Client: My target is a bacterial peptidase M48 domain-containing protein, possibly just one domain of it: MFFKKRSPLEIKRQFRLDFFKNSLHDWILKDPCIKYSFDVFFNSFNRELFEFFTQDKKLMMVPSRGKYACAIPHTGRYHLVLIYPDLLGLLKSKHFRQGLSILAHEVGHIFLGHSDRKIDPIDAQYEADYFSYLLGYGEELTFFLKNREDVPECSKRLDKILKITTKEGPR

The starting nanobody is: QVQLVESGGGLVQAGDSLRLSCAASGRGFSFYDMGWFRQAPGKERERVASISGRGGRTDYADSVKGRFTISRDNAKRTLYLQMNTLKPEDTAVYYCAALVPLRPKYWGQGTQVTVSS

The predicted pose of the binder on its target:
């Protein structure tokens, strides 16, 4: 039995259809600003990301309580991202790309398998930040981290991302 | 995590060409900058060449500029080093590495290149 490889446009369209057909994502469809934010977000995905979330476990976004977001991989047939009220506020606003930088960081933890392997916690943060930068949210992530420089982890992360931006330009 | 395996090393004569390959498995190859490094006996490991995740930026050590070419094929998850006009001083174990974010973090086991005069 042979499977024809889908084009990049076809795999993106199938992912989006499956994502929005999930009734647990109806809360996204109810707010046009949030829907737009997710449209922009999925436009930043490459083929490898779409394949990762279609070939085994699917991506699910769940509103919850906490600070910004939290990734919970390997929950049944899903990789979960919990989205908290402060991130929802960003996704509804003109600052939605800052919210997407945080969301990309969490997706980075899932995709890069940070819960599946031994890695220094700060290095996992650097990898997830770099993932967010490579998806095109480097400027927005930098702004988020600058506003939290008093947190020692965020100061370290800011230093690392600024070195990348200086060397390779903004993304 | 990404796992890296080099191949294509061997014994060659000065002036010859050789192509090294680095096969990647695991996730994230298309997002990592990659590099070739080498270590001659009794010397420290040194950077030979690096290439950005999308392949648009390359950088070379002065000692190999014009002779070596780094490239990548993200669809095949493979990194290459084309080594032309080889010299005895190019003799080393060559390592492929993923740069995360800007420093080598995930290494292959290495492949020996020996250039005789």
């Amino acid at each position: 039995m042979f499977f024809k490889k889908r084009s990049p446009l076809e795999i993106k369209r199938q992912f989006r259809l499956d994502f929005f057909k999930n009734s647990l994502h109806d809360w996204i469809l109810k707010d046009p600003c949030i829907k737009y934010s997710f449209d922009v977000f999925f436009n930043s995905f490459n083929r490898e990301l779409f394949e990762f979330f279609t070939q085994d476990k699917k991506l699910m976004m769940v509103p919850s309580r906490g600070k910004y977001a939290c990734a919970i991989p390997h929950t049944g047939r899903y990789h979960l991202v919990l989205i908290y009220p402060d991130l929802l506020g960003l996704l509804k606003s003109k600052h939605f790309r800052q919210g997407l930088s945080i969301l990309a960081h969490e997706v980075g933890h899932i995709f890069l398998g940070h819960s599946d392997r031994k890695i220094d916690p700060i290095d996992a943060q650097y990898e997830a930040d770099y993932f967010s930068y490579l998806l095109g949210y480097g400027e927005e992530l930098t702004f988020f981290l600058k506003n939290r420089e008093d947190v020692p982890e965020c100061s370290k992360r800011l230093d690392k991302i600024l070195k990348i931006t200086t060397k390779e330009g903004p993304r | 995590q990404v796992q890296l395996v080099e191949s294509g090393g061997g014994l060659v004569q000065a002036g010859d060409s050789l192509r090294l390959s680095c096969a990647a498995s695991g996730r994230g190859f298309s997002f990592y900058d990659m590099g070739w490094f080498r270590q001659a006996p009794g010397k420290e490991r040194e950077r030979v060449a690096s290439i950005s995740g999308r392949g648009g930026r390359t950088d070379y050590a002065d000692s190999v500029k014009g002779r070596f070419t780094i490239s990548r094929d993200n669809a095949k998850r493979t990194l290459y080093l084309q080594m032309n006009t080889l010299k005895p001083e190019d003799t080393a174990v060559y390592y492929c590495a993923a740069l995360v974010p800007l420093r080598p973090k995930y290494w292959g086991q290495g492949t020996q290149v020996t250039v005789s005069s």

Where does it sit?

Consultant: On a mostly helical site, where the target's Leu49, Phe111, Phe131, Leu134 and Leu135 form a hydrophobic patch. The site also includes acidic Glu48, Asp116, Asp123 and Glu127, and basic Lys160, Lys163 and Arg171. Numbering runs sequentially along each chain, not by an antibody scheme. Every structure here, and every gain, loss or lack of change, is a computed estimate rather than a measurement.

Client: What does the mutation F31L do? The binder's Phe31, in CDR1, contacts that whole patch and the target's Asn46.

Consultant: This candidate ranks worse than the starting design. No reliable pose emerges, so its contacts are unknown, but leucine may be too small to cover the patch.

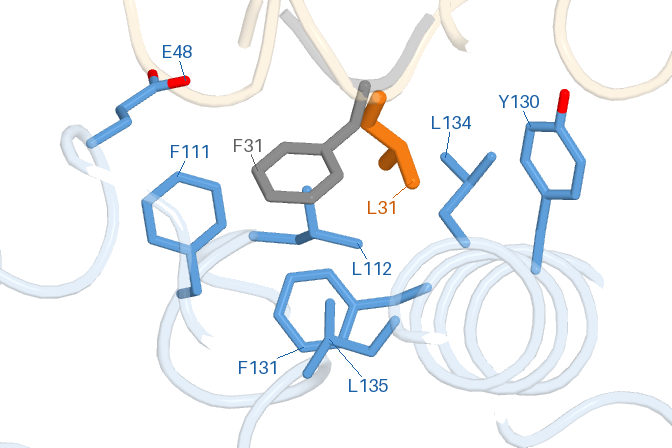
F31L near target Phe111, Phe131 and Leu134, with the old side chain gray, the new one orange and target residues blue. In every panel, a dashed line is a polar contact in that particular model; the text goes by what most predictions agree on, which may be fewer bonds.

Client: And F31Y, against the same patch?

Consultant: Predicted binding is reduced, and the placement is again uncertain. Tyrosine keeps the ring, but its hydroxyl is probably costly to bury among hydrophobic side chains.

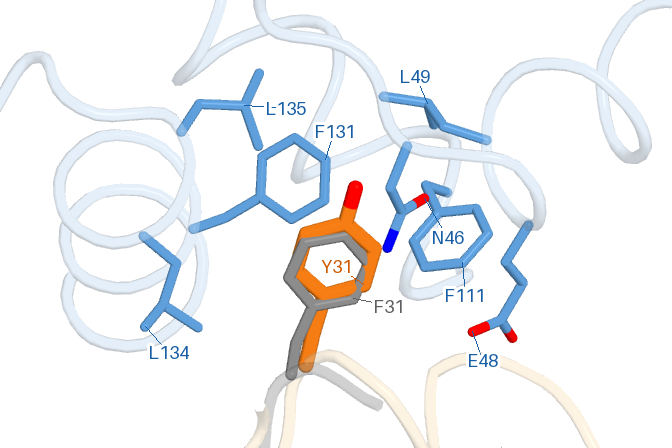
F31Y with target Leu49, Phe111, Phe131 and Leu135.

Client: Suppose F31Y comes with F29Y? The binder's Phe29 only grazes the target's Glu48.

Consultant: The pair ranks worse, with no dependable pose. F31Y loses ground alone, so the effect of F29Y is unclear.

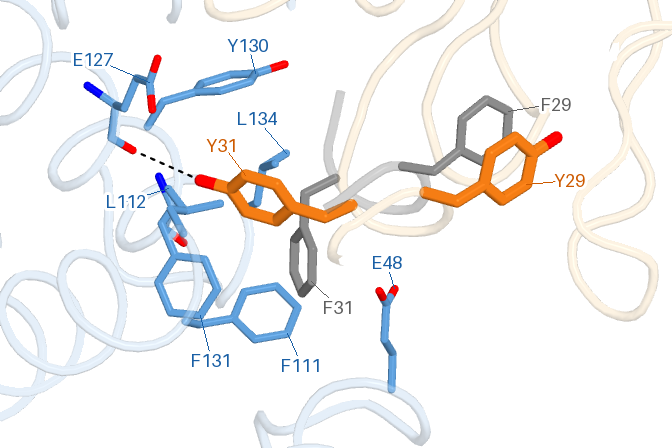
F29Y and F31Y near target Glu48, Phe111 and Phe131.

Client: What about K105S in CDR3? Lys105 forms salt bridges with the target's Asp123 and Glu127.

Consultant: It reduces predicted binding. Ser105 makes no lasting contact, although the binder's Tyr32 now meets the target's Leu112. Losing the charge pairing probably outweighs that addition.

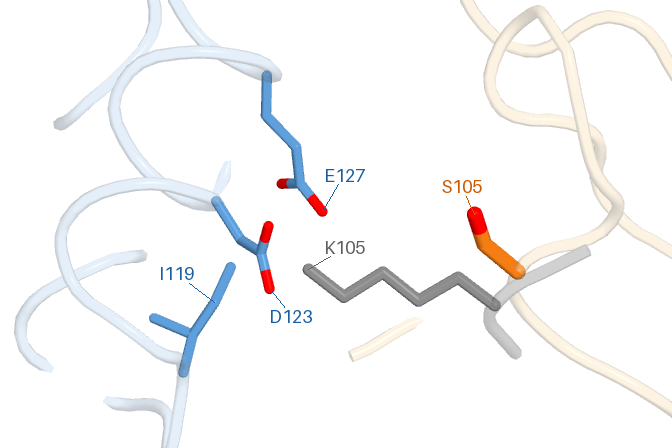
K105S beside target Ile119, Asp123 and Glu127.

Client: How does G28A fare? In CDR1, the backbone of Gly28 hydrogen-bonds to the target's Glu48.

Consultant: It ranks worse. Ala28 keeps that bond and adds contact with the target's Phe111, so the contacts don't explain the result. The loop may need a backbone shape that glycine adopts more easily.

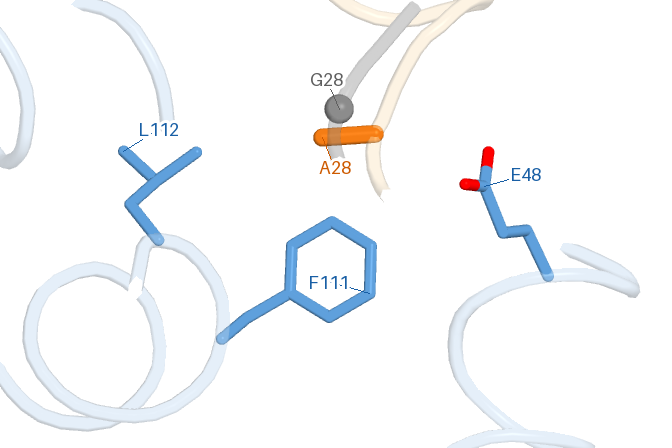
G28A with target Glu48, Phe111 and Leu112.

Client: And G28N, at that same contact with Glu48?

Consultant: Predicted binding is greatly reduced, and the nanobody cannot be placed with confidence. Both replacements fit the idea that this position needs glycine's flexibility or small size.

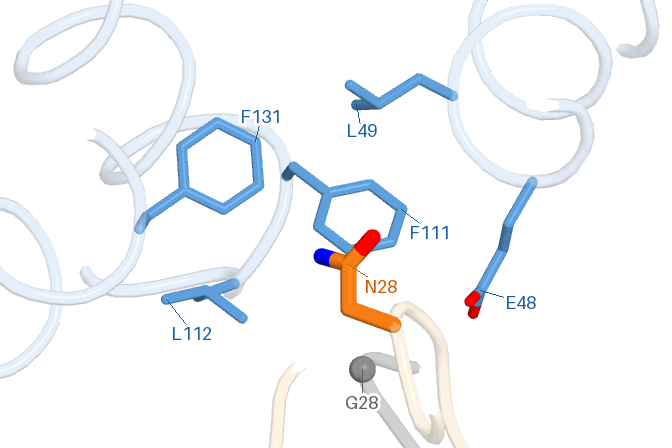
G28N laid onto the earlier design's pose, near target Glu48, Leu49 and Phe111.

Client: What about F31M with R54H? Phe31 lies on the hydrophobic patch, while Arg54, in CDR2, hydrogen-bonds to the backbone of the target's Leu134 and sits near its like-charged Arg171.

Consultant: This candidate ranks worse. Its pose is unresolved. Losing the Phe31 ring is a plausible cause, but the two mutations cannot be separated.

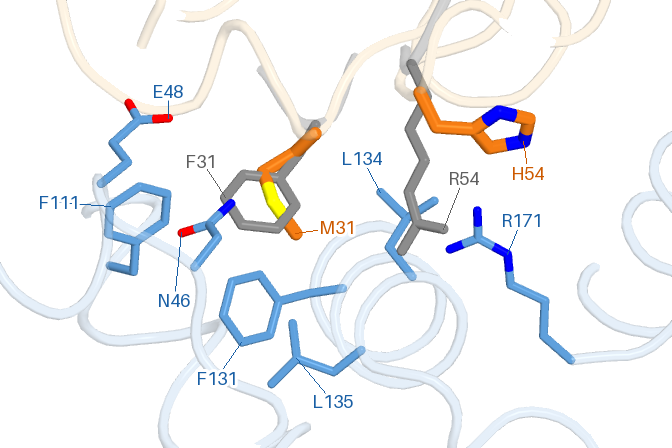
F31M and R54H with target Phe111, Phe131, Leu134 and Arg171.

Client: What does F29Q do, given that Phe29 only brushes the target's Glu48?

Consultant: It ranks far worse and yields no trustworthy pose. So faint a contact cannot explain that. The ring may instead support CDR1 from within the nanobody.

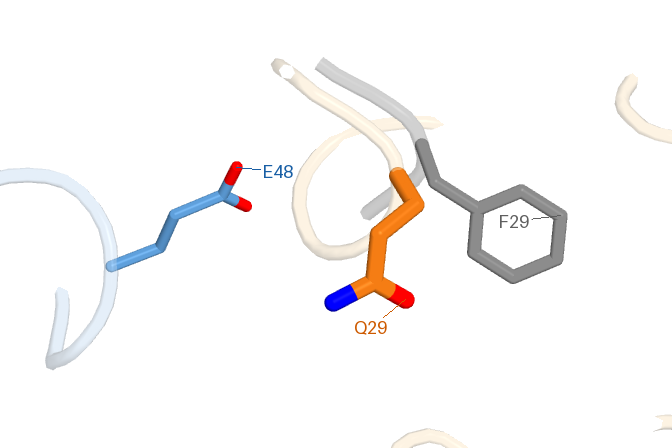
F29Q beside target Glu48.

Client: And L102D? Leu102, in CDR3, rests against the target's Ile164.

Consultant: Predicted binding is greatly improved, and this candidate replaces the starting design as the incumbent. Asp102 forms a salt bridge with the target's Lys160. Elsewhere, the binder's Tyr32 gains packing and a hydrogen bond with the target's Glu127, and the binder's Asp33 settles against the target's Tyr130. A carboxylate likely suits this lysine-bearing surface better than leucine does.

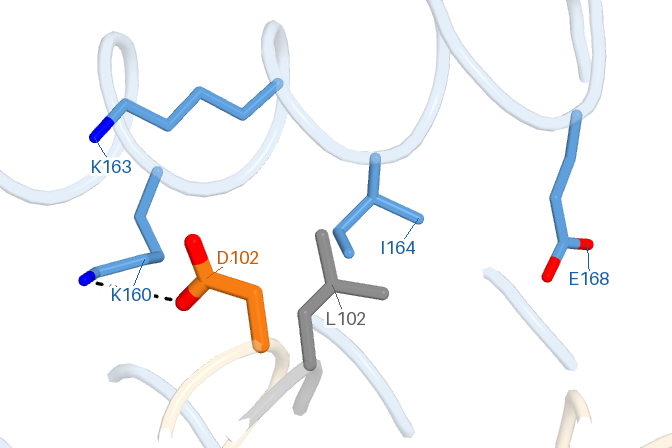
L102D with target Lys160, Lys163 and Ile164.

Client: With Asp102 in place, what about G28R plus F31S? The old residues meet the target's Glu48 and hydrophobic patch, respectively.

Consultant: Together they rank far worse, with no clear pose. Arginine may crowd the loop and serine may leave the patch uncovered, though neither effect is isolated.

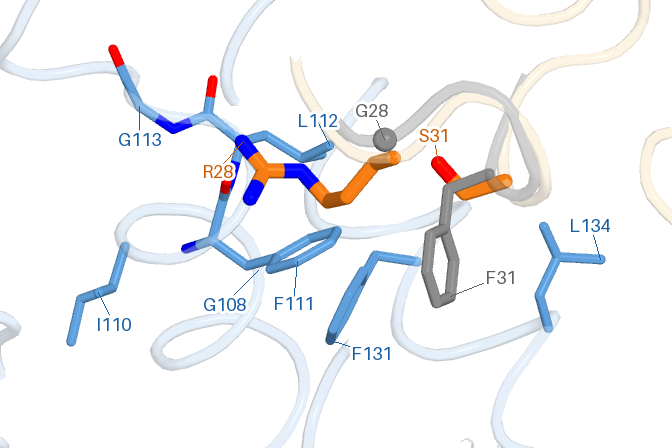
G28R and F31S laid onto the earlier design's pose, near target Phe111, Leu112 and Phe131.

Client: How about S52T? Ser52, in CDR2, has only marginal contact with the target's Glu168.

Consultant: Predicted binding is reduced. Thr52 lies against Glu168, but two contacts disappear: binder Arg57 with target Lys167, and binder Val100 with target Asp123. The added methyl may shift how the nanobody sits.

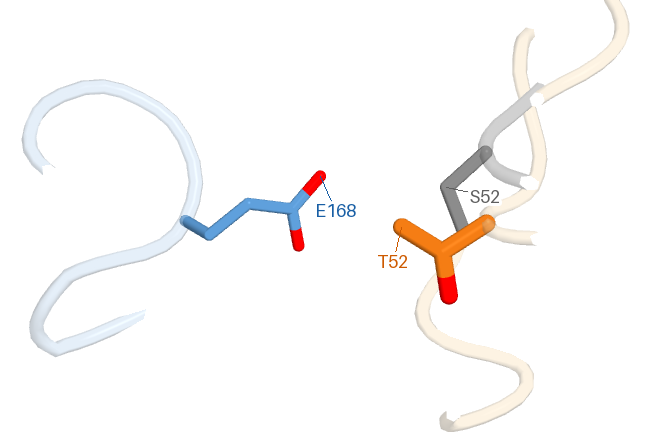
S52T beside target Glu168.

Client: And R27I in CDR1? Arg27 lies against the target's Phe52 and Phe111, hydrogen-bonds to the latter's backbone and forms a salt bridge with the target's Asp116.

Consultant: That candidate ranks far worse. Its placement is uncertain, but isoleucine can supply neither the side-chain hydrogen bond nor the charge, which probably accounts for the drop.

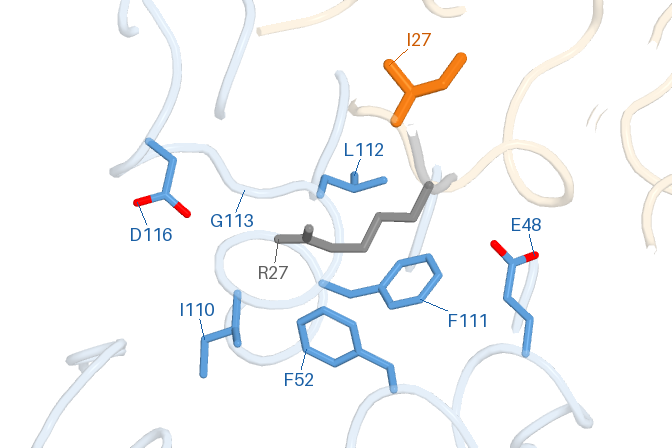
R27I with target Phe52, Phe111 and Asp116.

Client: What happens with S52R and V100I? Ser52 skims the target's Glu168, and Val100, in CDR3, contacts the target's Asp123 and Glu127.

Consultant: Predicted binding is sharply reduced. Arg52 only grazes the target, and Ile100 keeps Glu127 but loses Asp123. The binder's Arg103 gains a salt bridge to Asp123, while its Phe31 and Arg57 lose the target's Leu49 and Lys167, respectively. Extra bulk at either position may unsettle the fit.

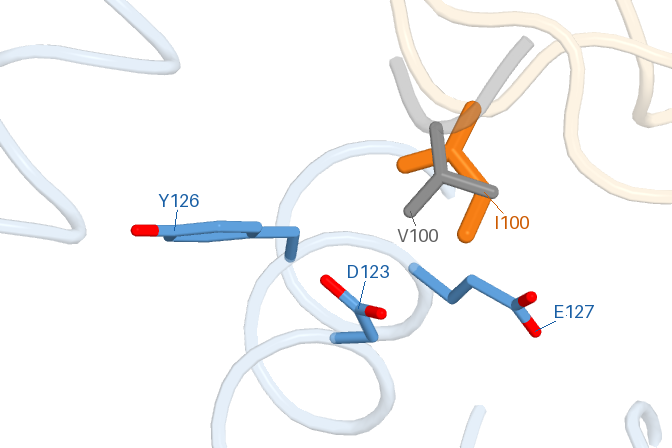
V100I with target Asp123, Tyr126 and Glu127.

Client: What about R54K with G56L, both in CDR2? In the incumbent, Arg54 hydrogen-bonds to the target's backbone at Tyr133 and Leu134, and leans on Leu134 and the like-charged Arg171. Gly56 has no stable contact.

Consultant: The pair ranks better and becomes the incumbent. Lys54 keeps the hydrogen bond to Leu134 and the packing with Arg171, and adds a backbone-to-backbone hydrogen bond with Arg171. Leu56 covers the target's Pro170 and Arg171. New packing, eased repulsion or both could be responsible, so neither mutation gets sole credit.

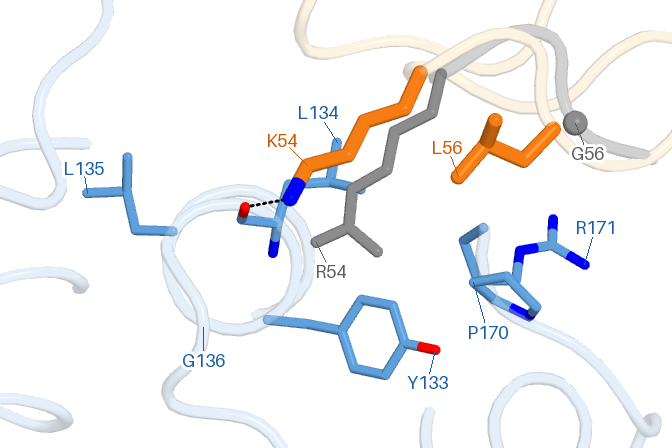
R54K and G56L with target Leu134, Pro170 and Arg171.

Client: And G53A in the same loop? Gly53 makes only glancing contact with the target's Tyr130 and Arg171.

Consultant: It improves predicted binding and is carried forward. Ala53 nestles against the target's Leu134, as the binder's Lys54 now does too. The methyl probably fills a small hydrophobic gap.

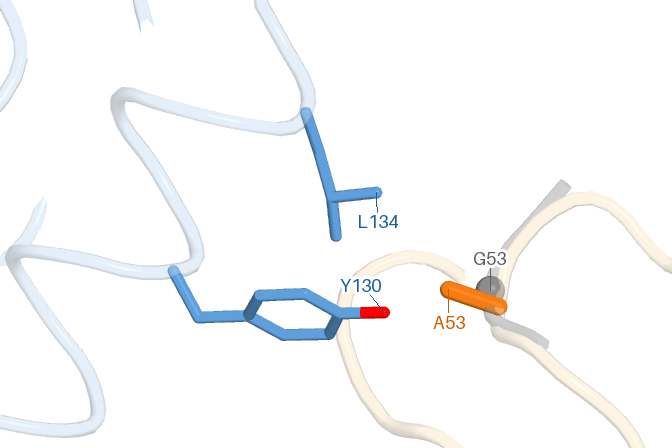
G53A beside target Tyr130 and Leu134.

Client: What does A53M do to that contact with Leu134?

Consultant: This candidate ranks far worse than the incumbent. Met53 still touches Leu134, and the binder's Gln1, Ser30 and Lys105 gain polar contacts, but its Tyr32 loses the target's Leu112 and Glu127. The longer side chain may push the nanobody out of position.

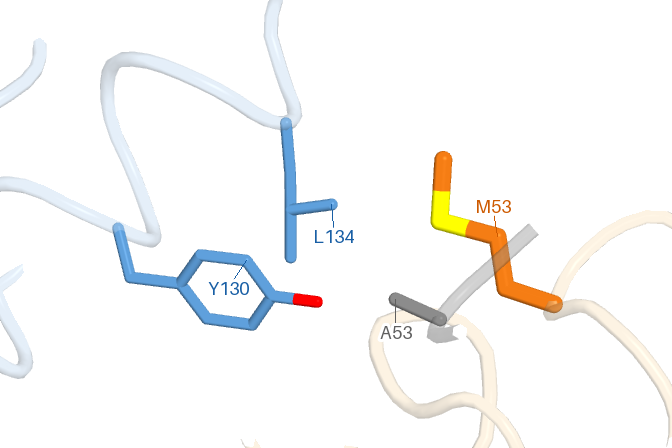
A53M beside target Tyr130 and Leu134.

Client: Which design is best overall?

Consultant: The one carrying G53A, R54K, G56L and L102D. It ranks far better than the start, and its interface is predicted with confidence: QVQLVESGGGLVQAGDSLRLSCAASGRGFSFYDMGWFRQAPGKERERVASISAKGLRTDYADSVKGRFTISRDNAKRTLYLQMNTLKPEDTAVYYCAALVPDRPKYWGQGTQVTVSS

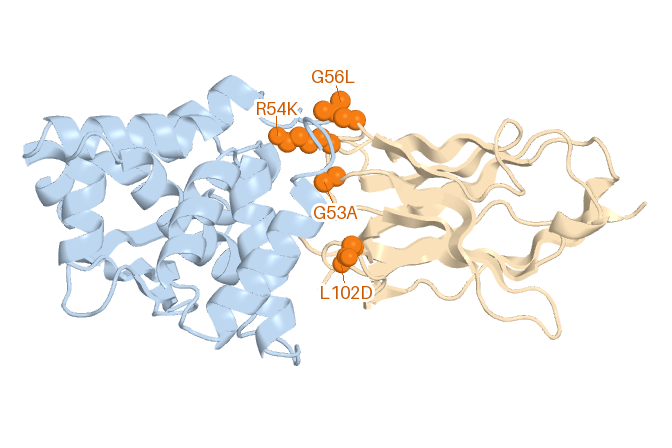
The whole final complex, with the target pale blue, the binder pale orange and side chains that differ from the start as orange spheres.

Client: So what does this target want from a binder?

Consultant: In CDR1, the predictions favor Phe31 on the hydrophobic patch, Arg27 reaching the target's Phe111 and Asp116, and glycine at 28. They also favor keeping Phe29, despite its minimal contact.

In CDR3, they favor complementary charges: Lys105 by the target's Asp123, and Asp102, which in the best design pairs with the target's Lys160 and Lys163.

In CDR2, they favor small residues at 52 and 53, with Ala53 against the target's Leu134, and the combination of Lys54 and Leu56 around the target's Pro170 and Arg171.

They argue against a smaller or more polar residue at binder position 31, removing the charge at 27 or 105, and exceeding glycine at 28, serine at 52 or alanine at 53 in size. An added contact does not by itself mean improved predicted binding, especially when contacts elsewhere are lost.